Mutating an antibody against a LuxR family regulator

The target was a LuxR family transcriptional regulator from Chitinophagaceae.

Target sequence: MQTTATNRIETSLSSLSPREVEILYWIAEGKGSKEIAATLHLSVHTVQKHTKNIYRKLDVHNKIEALNKTKWLIASLYRNRN

Starting Fv, with its heavy chain (HC) and light chain (LC) each numbered sequentially: VH: QVQLQESGPGLVKPSETLSLTCTVSGGSIRGRPWTWIRQPPGKGLEWIGYILSEDYAVYNPSLKSRVTISVDTSKSQFSLKLSSVTAADTAVYYCATNTDPRSPYGGPMDVWGHGTTVTVSS VL: DIQMTQSPSSVSASVGDRVTITCRASQGIDSELAWYQQKPGKAPKLLIYAASRLQSGVPSRFSGSGSGTDFTLTISSLQPEDFATYYCQQFYSYPLTFGQGTKVEIK

Computed backbone of the complex, before any changes:
Amino acid sequence: MQTTATNRIETSLSSLSPREVEILYWIAEGKGSKEIAATLHLSVHTVQKHTKNIYRKLDVHNKIEALNKTKWLIASLYRNRN
Amino acid sequence: QVQLQESGPGLVKPSETLSLTCTVSGGSIRGRPWTWIRQPPGKGLEWIGYILSEDYAVYNPSLKSRVTISVDTSKSQFSLKLSSVTAADTAVYYCATNTDPRSPYGGPMDVWGHGTTVTVSS
Amino acid sequence: DIQMTQSPSSVSASVGDRVTITCRASQGIDSELAWYQQKPGKAPKLLIYAASRLQSGVPSRFSGSGSGTDFTLTISSLQPEDFATYYCQQFYSYPLTFGQGTKVEIK
Repeated sequence: MQTTATNRIETSLSSLSPREVEILYWIAEGKGSKEIAATLHLSVHTVQKHTKNIYRKLDVHNKIEALNKTKWLIASLYRNRN
Repeated sequence: QVQLQESGPGLVKPSETLSLTCTVSGGSIRGRPWTWIRQPPGKGLEWIGYILSEDYAVYNPSLKSRVTISVDTSKSQFSLKLSSVTAADTAVYYCATNTDPRSPYGGPMDVWGHGTTVTVSS
Repeated sequence: DIQMTQSPSSVSASVGDRVTITCRASQGIDSELAWYQQKPGKAPKLLIYAASRLQSGVPSRFSGSGSGTDFTLTISSLQPEDFATYYCQQFYSYPLTFGQGTKVEIK
């Protein structure tokens, strides 16, 4: 049951880049910046930069707020995973 | 090992809707960026959009009012509909995805279909 | 939109030549760039991802470099099968734009 709320969240989420969606997914999986960096072959600095961009684009200040604001997207991606 | 194949009508009349299907085999249709890209004759590549889940698709703003991408997991297919076509929509249409298990949503397209030519003509 | 501008539009070269193709982004894209090869009548083939990483199965004569706005694809010793059109694509922001292409032709 997410028609109205999804529209507002999806508008905000559509500003996230492909890399930012990727990083958000791994954050939701409980991975820290070092582990994400190793997985994606990025520097830790680059992962932290993307994380800041995610927070700025979502107008949030931390991981918990980011995950709460994007939980429909994350749930949708989990439903489509093996 | 994922394989993609485009299908659909090769000829579409102006003002009608172009409708294509991409059939996914050799792997799961889940968890990947199911992408459409087109190439007008003799020209470069244009990203149309992709779908990550039935609830999350992103489209090129130049086409956003006319394009819909959808997925049918029961048939292992995803589709493109482009409404109100003109001669400018004549192109080879490719479906594509990224199969890197470490970067399922943020990487370039490492698997492509063979392409299907769509001509818009009266 | 981020514009991707490739140079040159075409290159005439002989087997064994070193070929360099550039791609310039209209704004910074970090290392979020890929290179593709396309032969006539065929789909593009991924060569390089993350600006400099070689895709599995791609010959080591292909290499990529750059970050920010200026990127280069180099073919160290051109082979007969390398005559094709090459495209860059940025993955930094939507829409995920391609360069206009560089055609590598036999001299």

All structures and binding outcomes here were predicted by computation, and none was measured in an experiment.

1. The first design combined HC S53Y and HC S103D. In CDR-H2, HC S53 had hydrogen-bonded to target S76, while HC S103 in CDR-H3 had grazed target R19, E22 and L40. The pair was predicted to bind far worse than the starting antibody. No reliable binding arrangement emerged, so the cause remained open, although an aspartate near target E22 might have been repelled.

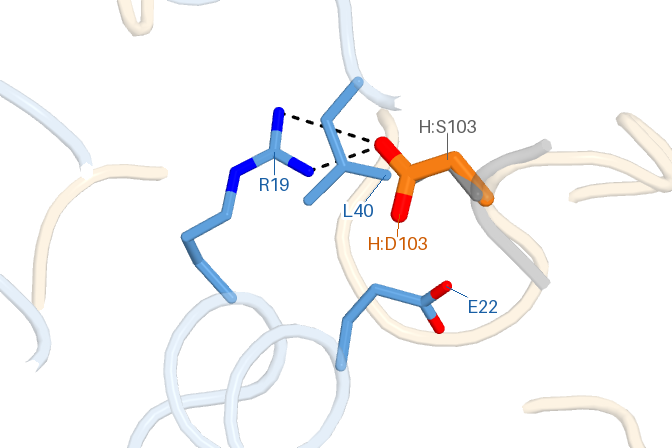
HC S103D beside target R19, E22 and L40, with the old side chain gray, the new one orange and target residues blue. Here and below, any dashes link polar atoms that lie close in one sampled model; some don't hold up in repeat predictions, and the text doesn't count them.

2. HC S53F alone replaced the serine that bonded to target S76. Predicted binding was about the same, and the starting antibody remained the working design. The ring lay against target W72, L73, S76, L77 and N80, but the antibody shifted and lost salt bridges to target R79 and K49. The gains and losses may have cancelled.

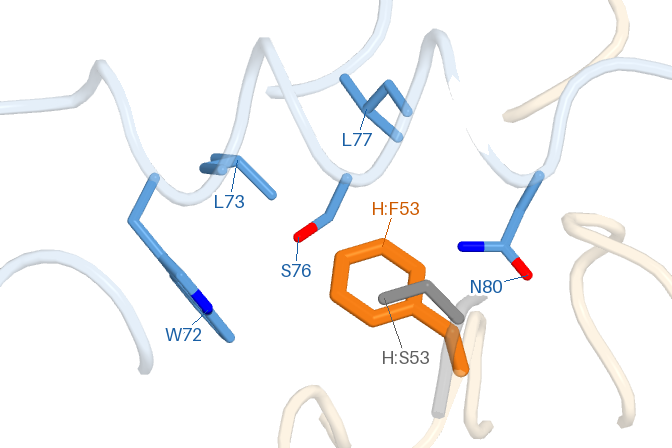
HC S53F with target W72, L73, S76, L77 and N80.

3. LC S93D and LC Y94L altered neighbors in CDR-L3. The serine had only brushed target S17, and the tyrosine had rested on target L16, S17 and P18. This design was predicted to bind better and became the working design. LC D93 formed a salt bridge with target K57, despite the nearby negative charge of target E20, and LC L94 fitted against target S15, L16 and S17. The charge pair was a plausible source of the gain, though the mutations were not separated.

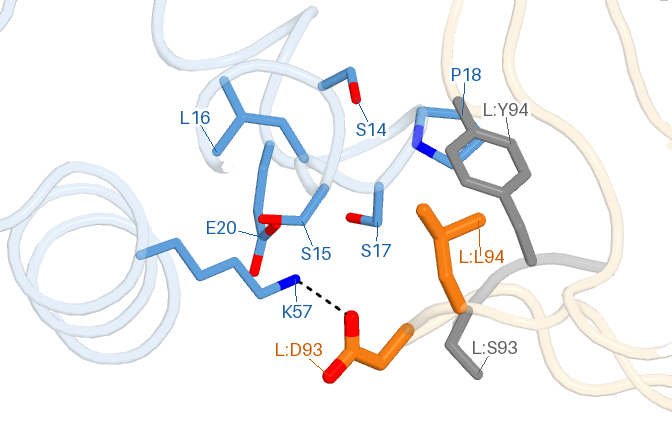
LC S93D and Y94L with target S15 to P18, E20 and K57.

4. LC A50V enlarged a CDR-L2 residue that had made no steady contact. Predicted binding improved, and the valine was kept. It touched target R19, L40, H41 and L42 only lightly, while LC E32 gained packing against target H50. The branched side chain may have filled spare room at the edge of the interface.

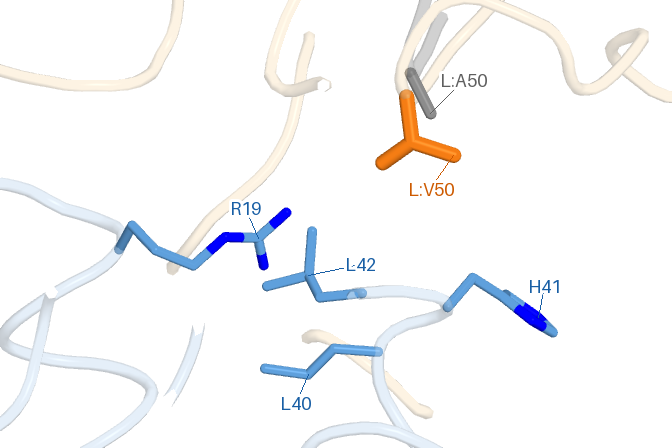
LC A50V with target R19, L40, H41 and L42.

5. HC S53A removed the hydroxyl from a serine that bonded to target S76 and now also leaned on target N80. The prediction was essentially unchanged, so the serine stayed. Alanine preserved the contact with target N80, and HC D55 took over hydrogen bonding to target S76, which probably made the hydroxyl dispensable.

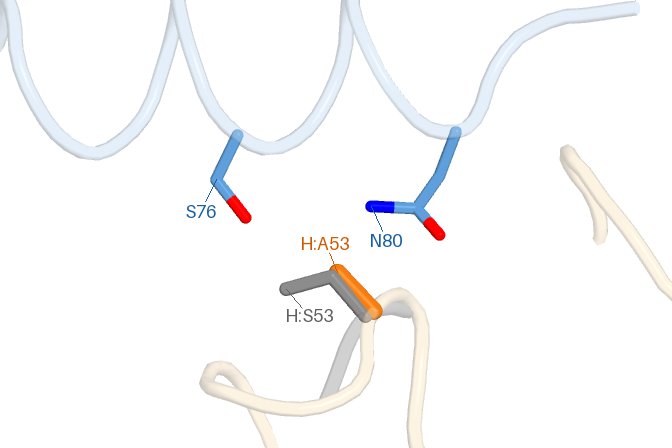
HC S53A with target S76 and N80.

6. HC Y105F was paired with LC D93L. The CDR-H3 tyrosine had lain against target E22, Y25, L77 and R81, with its backbone hydrogen-bonded to target E22, and the aspartate had paired with target K57. The combination was predicted to bind worse than the working design. Phenylalanine retained the packing without the backbone bond, whereas LC L93 found no steady partner. The missing salt bridge was a likely cost.

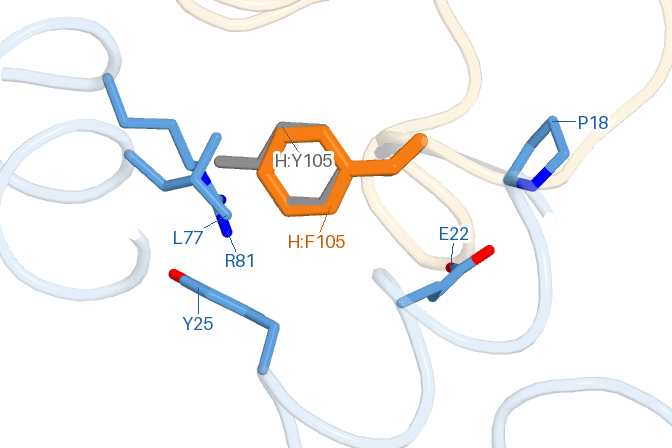
HC Y105F with target E22, Y25, L77 and R81.

7. HC Y105F was then made alone, at the same ring among target E22, Y25, L77 and R81. It was predicted to bind about as well and was not adopted. The packing again survived without the backbone bond, suggesting that neither this bond nor the hydroxyl was essential. That pointed to LC D93L as the liability in design 6.

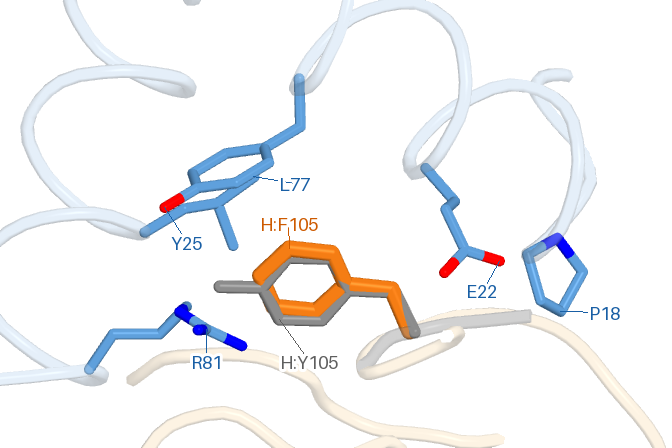
HC Y105F near target P18, E22, Y25, L77 and R81.

8. HC E54P changed a CDR-H2 residue with no steady contact, and LC L96E changed a CDR-L3 leucine that rested on target P18. Together they were predicted to bind better, and both entered the working design. The proline merely grazed target N80 and the glutamate still lay on target P18. Elsewhere, HC S28 gained a hydrogen bond to target N82, HC R30 gained one to the backbone of target R79, and HC L52 reached target V21. Proline may have stiffened its loop favorably, but neither mutation could be credited alone.

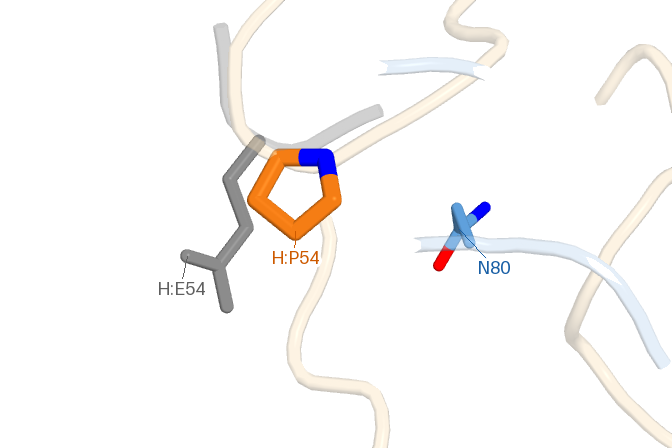
HC E54P with target N80.

9. HC Y105G removed the ring lying on target E22, Y25 and L77. Alongside it, LC E32D shortened a CDR-L1 glutamate that formed a salt bridge with target R19, touched target L42 and hydrogen-bonded to target H50. Predicted binding was far worse. Glycine made only glancing contacts, and aspartate kept just the bond to target H50, apparently too short to reach target R19. Either loss could have contributed.

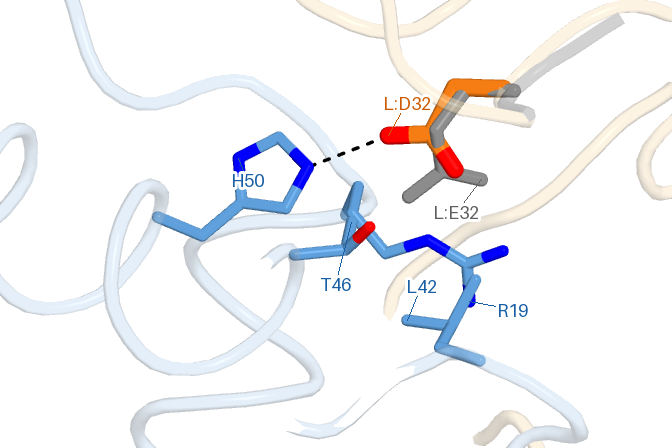
LC E32D with target R19, L42, T46 and H50.

10. HC Y105L, made alone, put an aliphatic side chain in place of the ring against target E22, Y25 and L77. This design was predicted to bind worse. Leucine kept the backbone bond and packed on target V21 and E22, but lost target Y25 and L77. Since phenylalanine had been tolerated, the site seemed to need the reach and flat face of an aromatic ring.

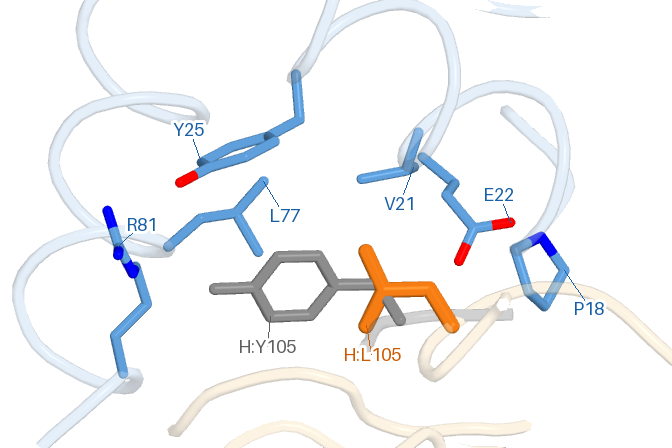
HC Y105L with target V21, E22, Y25 and L77.

11. HC Y105S was combined with LC L94F, replacing the same tyrosine and a leucine that now spanned target S15 to P18. The result was predicted to bind far worse. Serine hydrogen-bonded to target E22 and R81 but left target Y25 and L77, and LC F94 touched only target S15 and S17. The new polar bonds apparently could not repay the packing lost at the two sites.

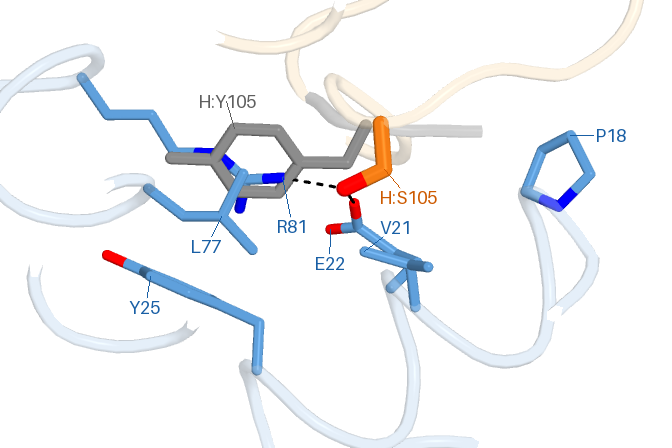
HC Y105S with target E22, Y25, L77 and R81.

12. HC Y50E and HC P54N both fell in CDR-H2, where the tyrosine had rested on target P18 and the proline had brushed target N80. Worse binding was predicted. Glutamate still contacted target P18 and asparagine grazed target T4, but HC S28 lost its bond to target N82 and HC L52 left target L77. A charge may have suited the nonpolar target P18 poorly, or the loop may have loosened without proline.

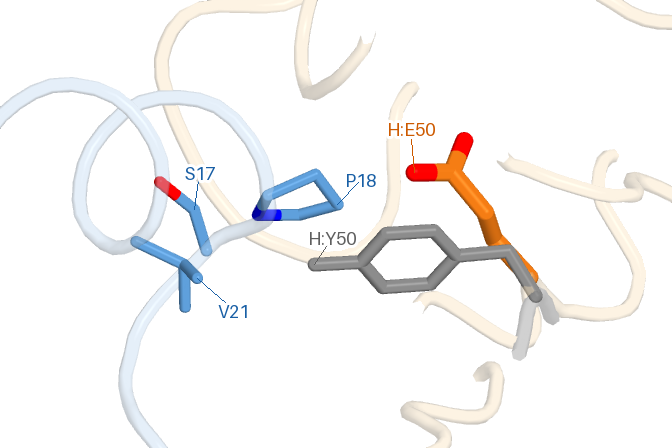
HC Y50E with target S17, P18 and V21.

13. HC P104A replaced a CDR-H3 proline that sat against target E22 and W26, and LC G28D added an acid at a CDR-L1 position with no steady contact. The pair was predicted to bind worse. LC D28 formed a salt bridge with target K49 and HC A104 made a backbone bond to target E22, but the packing on target W26 disappeared. The proline's fit and rigidity may have been worth more than the new bonds, although losing the glycine could also have mattered.

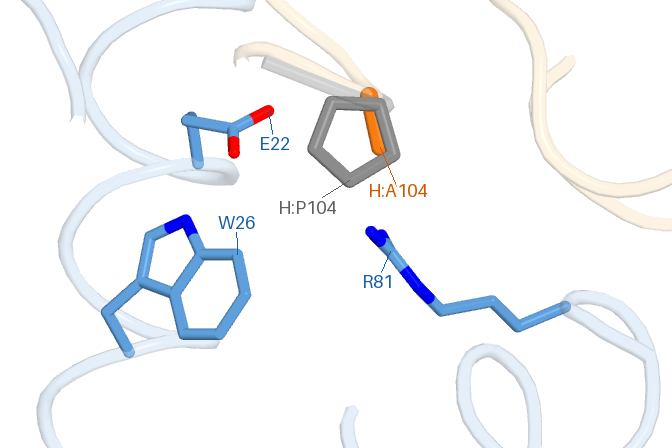
HC P104A with target E22, W26 and R81.

14. HC Y105K and HC G106E placed charges at adjacent positions whose backbones had both bonded to target E22, the tyrosine also covering target Y25 and L77. Predicted binding fell steeply. No dependable model of the complex resulted, so contacts could not explain the drop. Losing the ring and bringing an acid near target E22 were both possible causes.

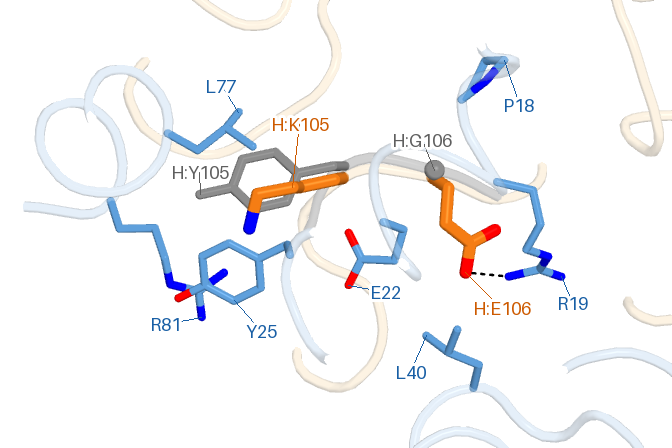
HC Y105K and G106E with target R19, E22, Y25 and L77.

15. HC Y105F was joined by LC D93S, changing the ring on target E22, Y25 and L77 and the aspartate paired with target K57. This design was predicted to bind worse. Phenylalanine preserved the packing and added target R81, while serine only skimmed target S17. Because HC Y105F had been neutral in design 7, the lost salt bridge was again the likelier cause.

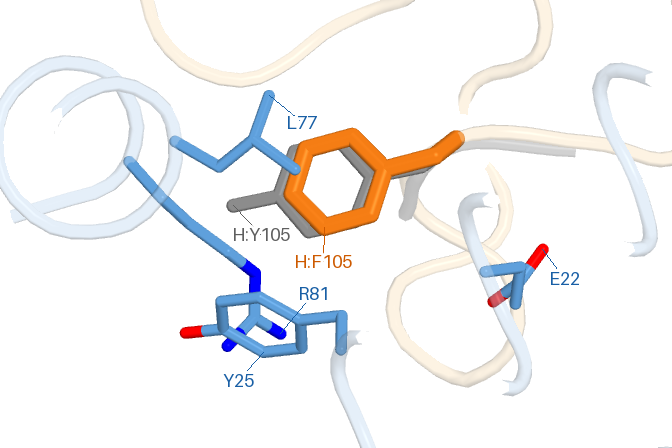
HC Y105F with target E22, Y25, L77 and R81.

16. HC G106L and LC L94W enlarged the glycine whose backbone bonded to target E22 and the leucine along target S15 to P18. The combination was predicted to bind far worse. HC L106 pressed on target P18 and E22 without the backbone bond, tryptophan retained only target S17, and HC S103 lost a hydrogen bond to target R19. Either bulky residue may have crowded the interface.

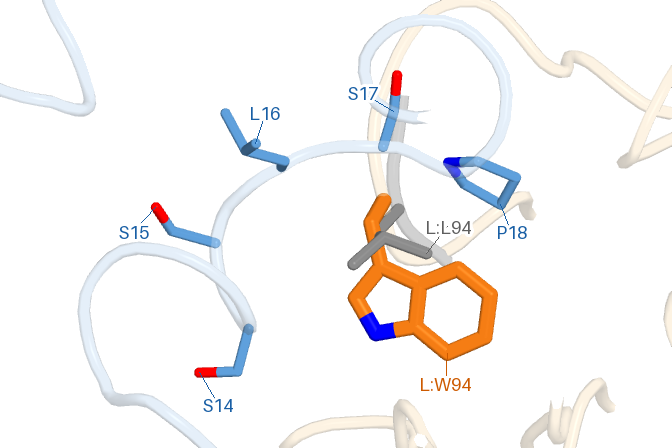
LC L94W with target S14, S15, L16, S17 and P18.

The best overall was design 8, which carried HC E54P and LC A50V, S93D, Y94L and L96E. It was predicted to bind far better than the starting antibody, with a confidently modelled interface.

Final sequence: VH: QVQLQESGPGLVKPSETLSLTCTVSGGSIRGRPWTWIRQPPGKGLEWIGYILSPDYAVYNPSLKSRVTISVDTSKSQFSLKLSSVTAADTAVYYCATNTDPRSPYGGPMDVWGHGTTVTVSS VL: DIQMTQSPSSVSASVGDRVTITCRASQGIDSELAWYQQKPGKAPKLLIYVASRLQSGVPSRFSGSGSGTDFTLTISSLQPEDFATYYCQQFYDLPETFGQGTKVEIK

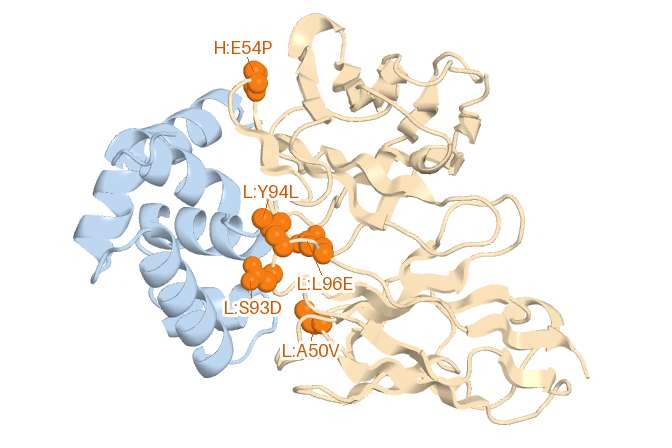
The final complex, with the target pale blue, the antibody pale orange and side chains that differ from the start as orange spheres.

The predictions favored an aromatic ring at HC 105 against target E22, Y25 and L77, and an aspartate at LC 93 facing target K57. Valine was preferred to alanine at LC 50, whereas HC 53 tolerated serine, alanine or phenylalanine. With less certainty, because they changed only in pairs, the predictions favored proline at HC 54 and 104, glycine at HC 106, tyrosine at HC 50, leucine at LC 94, and glutamate at LC 32 and 96. Further modelled anchors, never mutated, were HC R30, G31, D55 and Y56 around the target's C-terminal helix and LC D30 at target K49. The changes to avoid were loss of the HC 105 ring or the LC 93 acid and, more tentatively, bulk at HC 106 or LC 94 and new acids near target E22.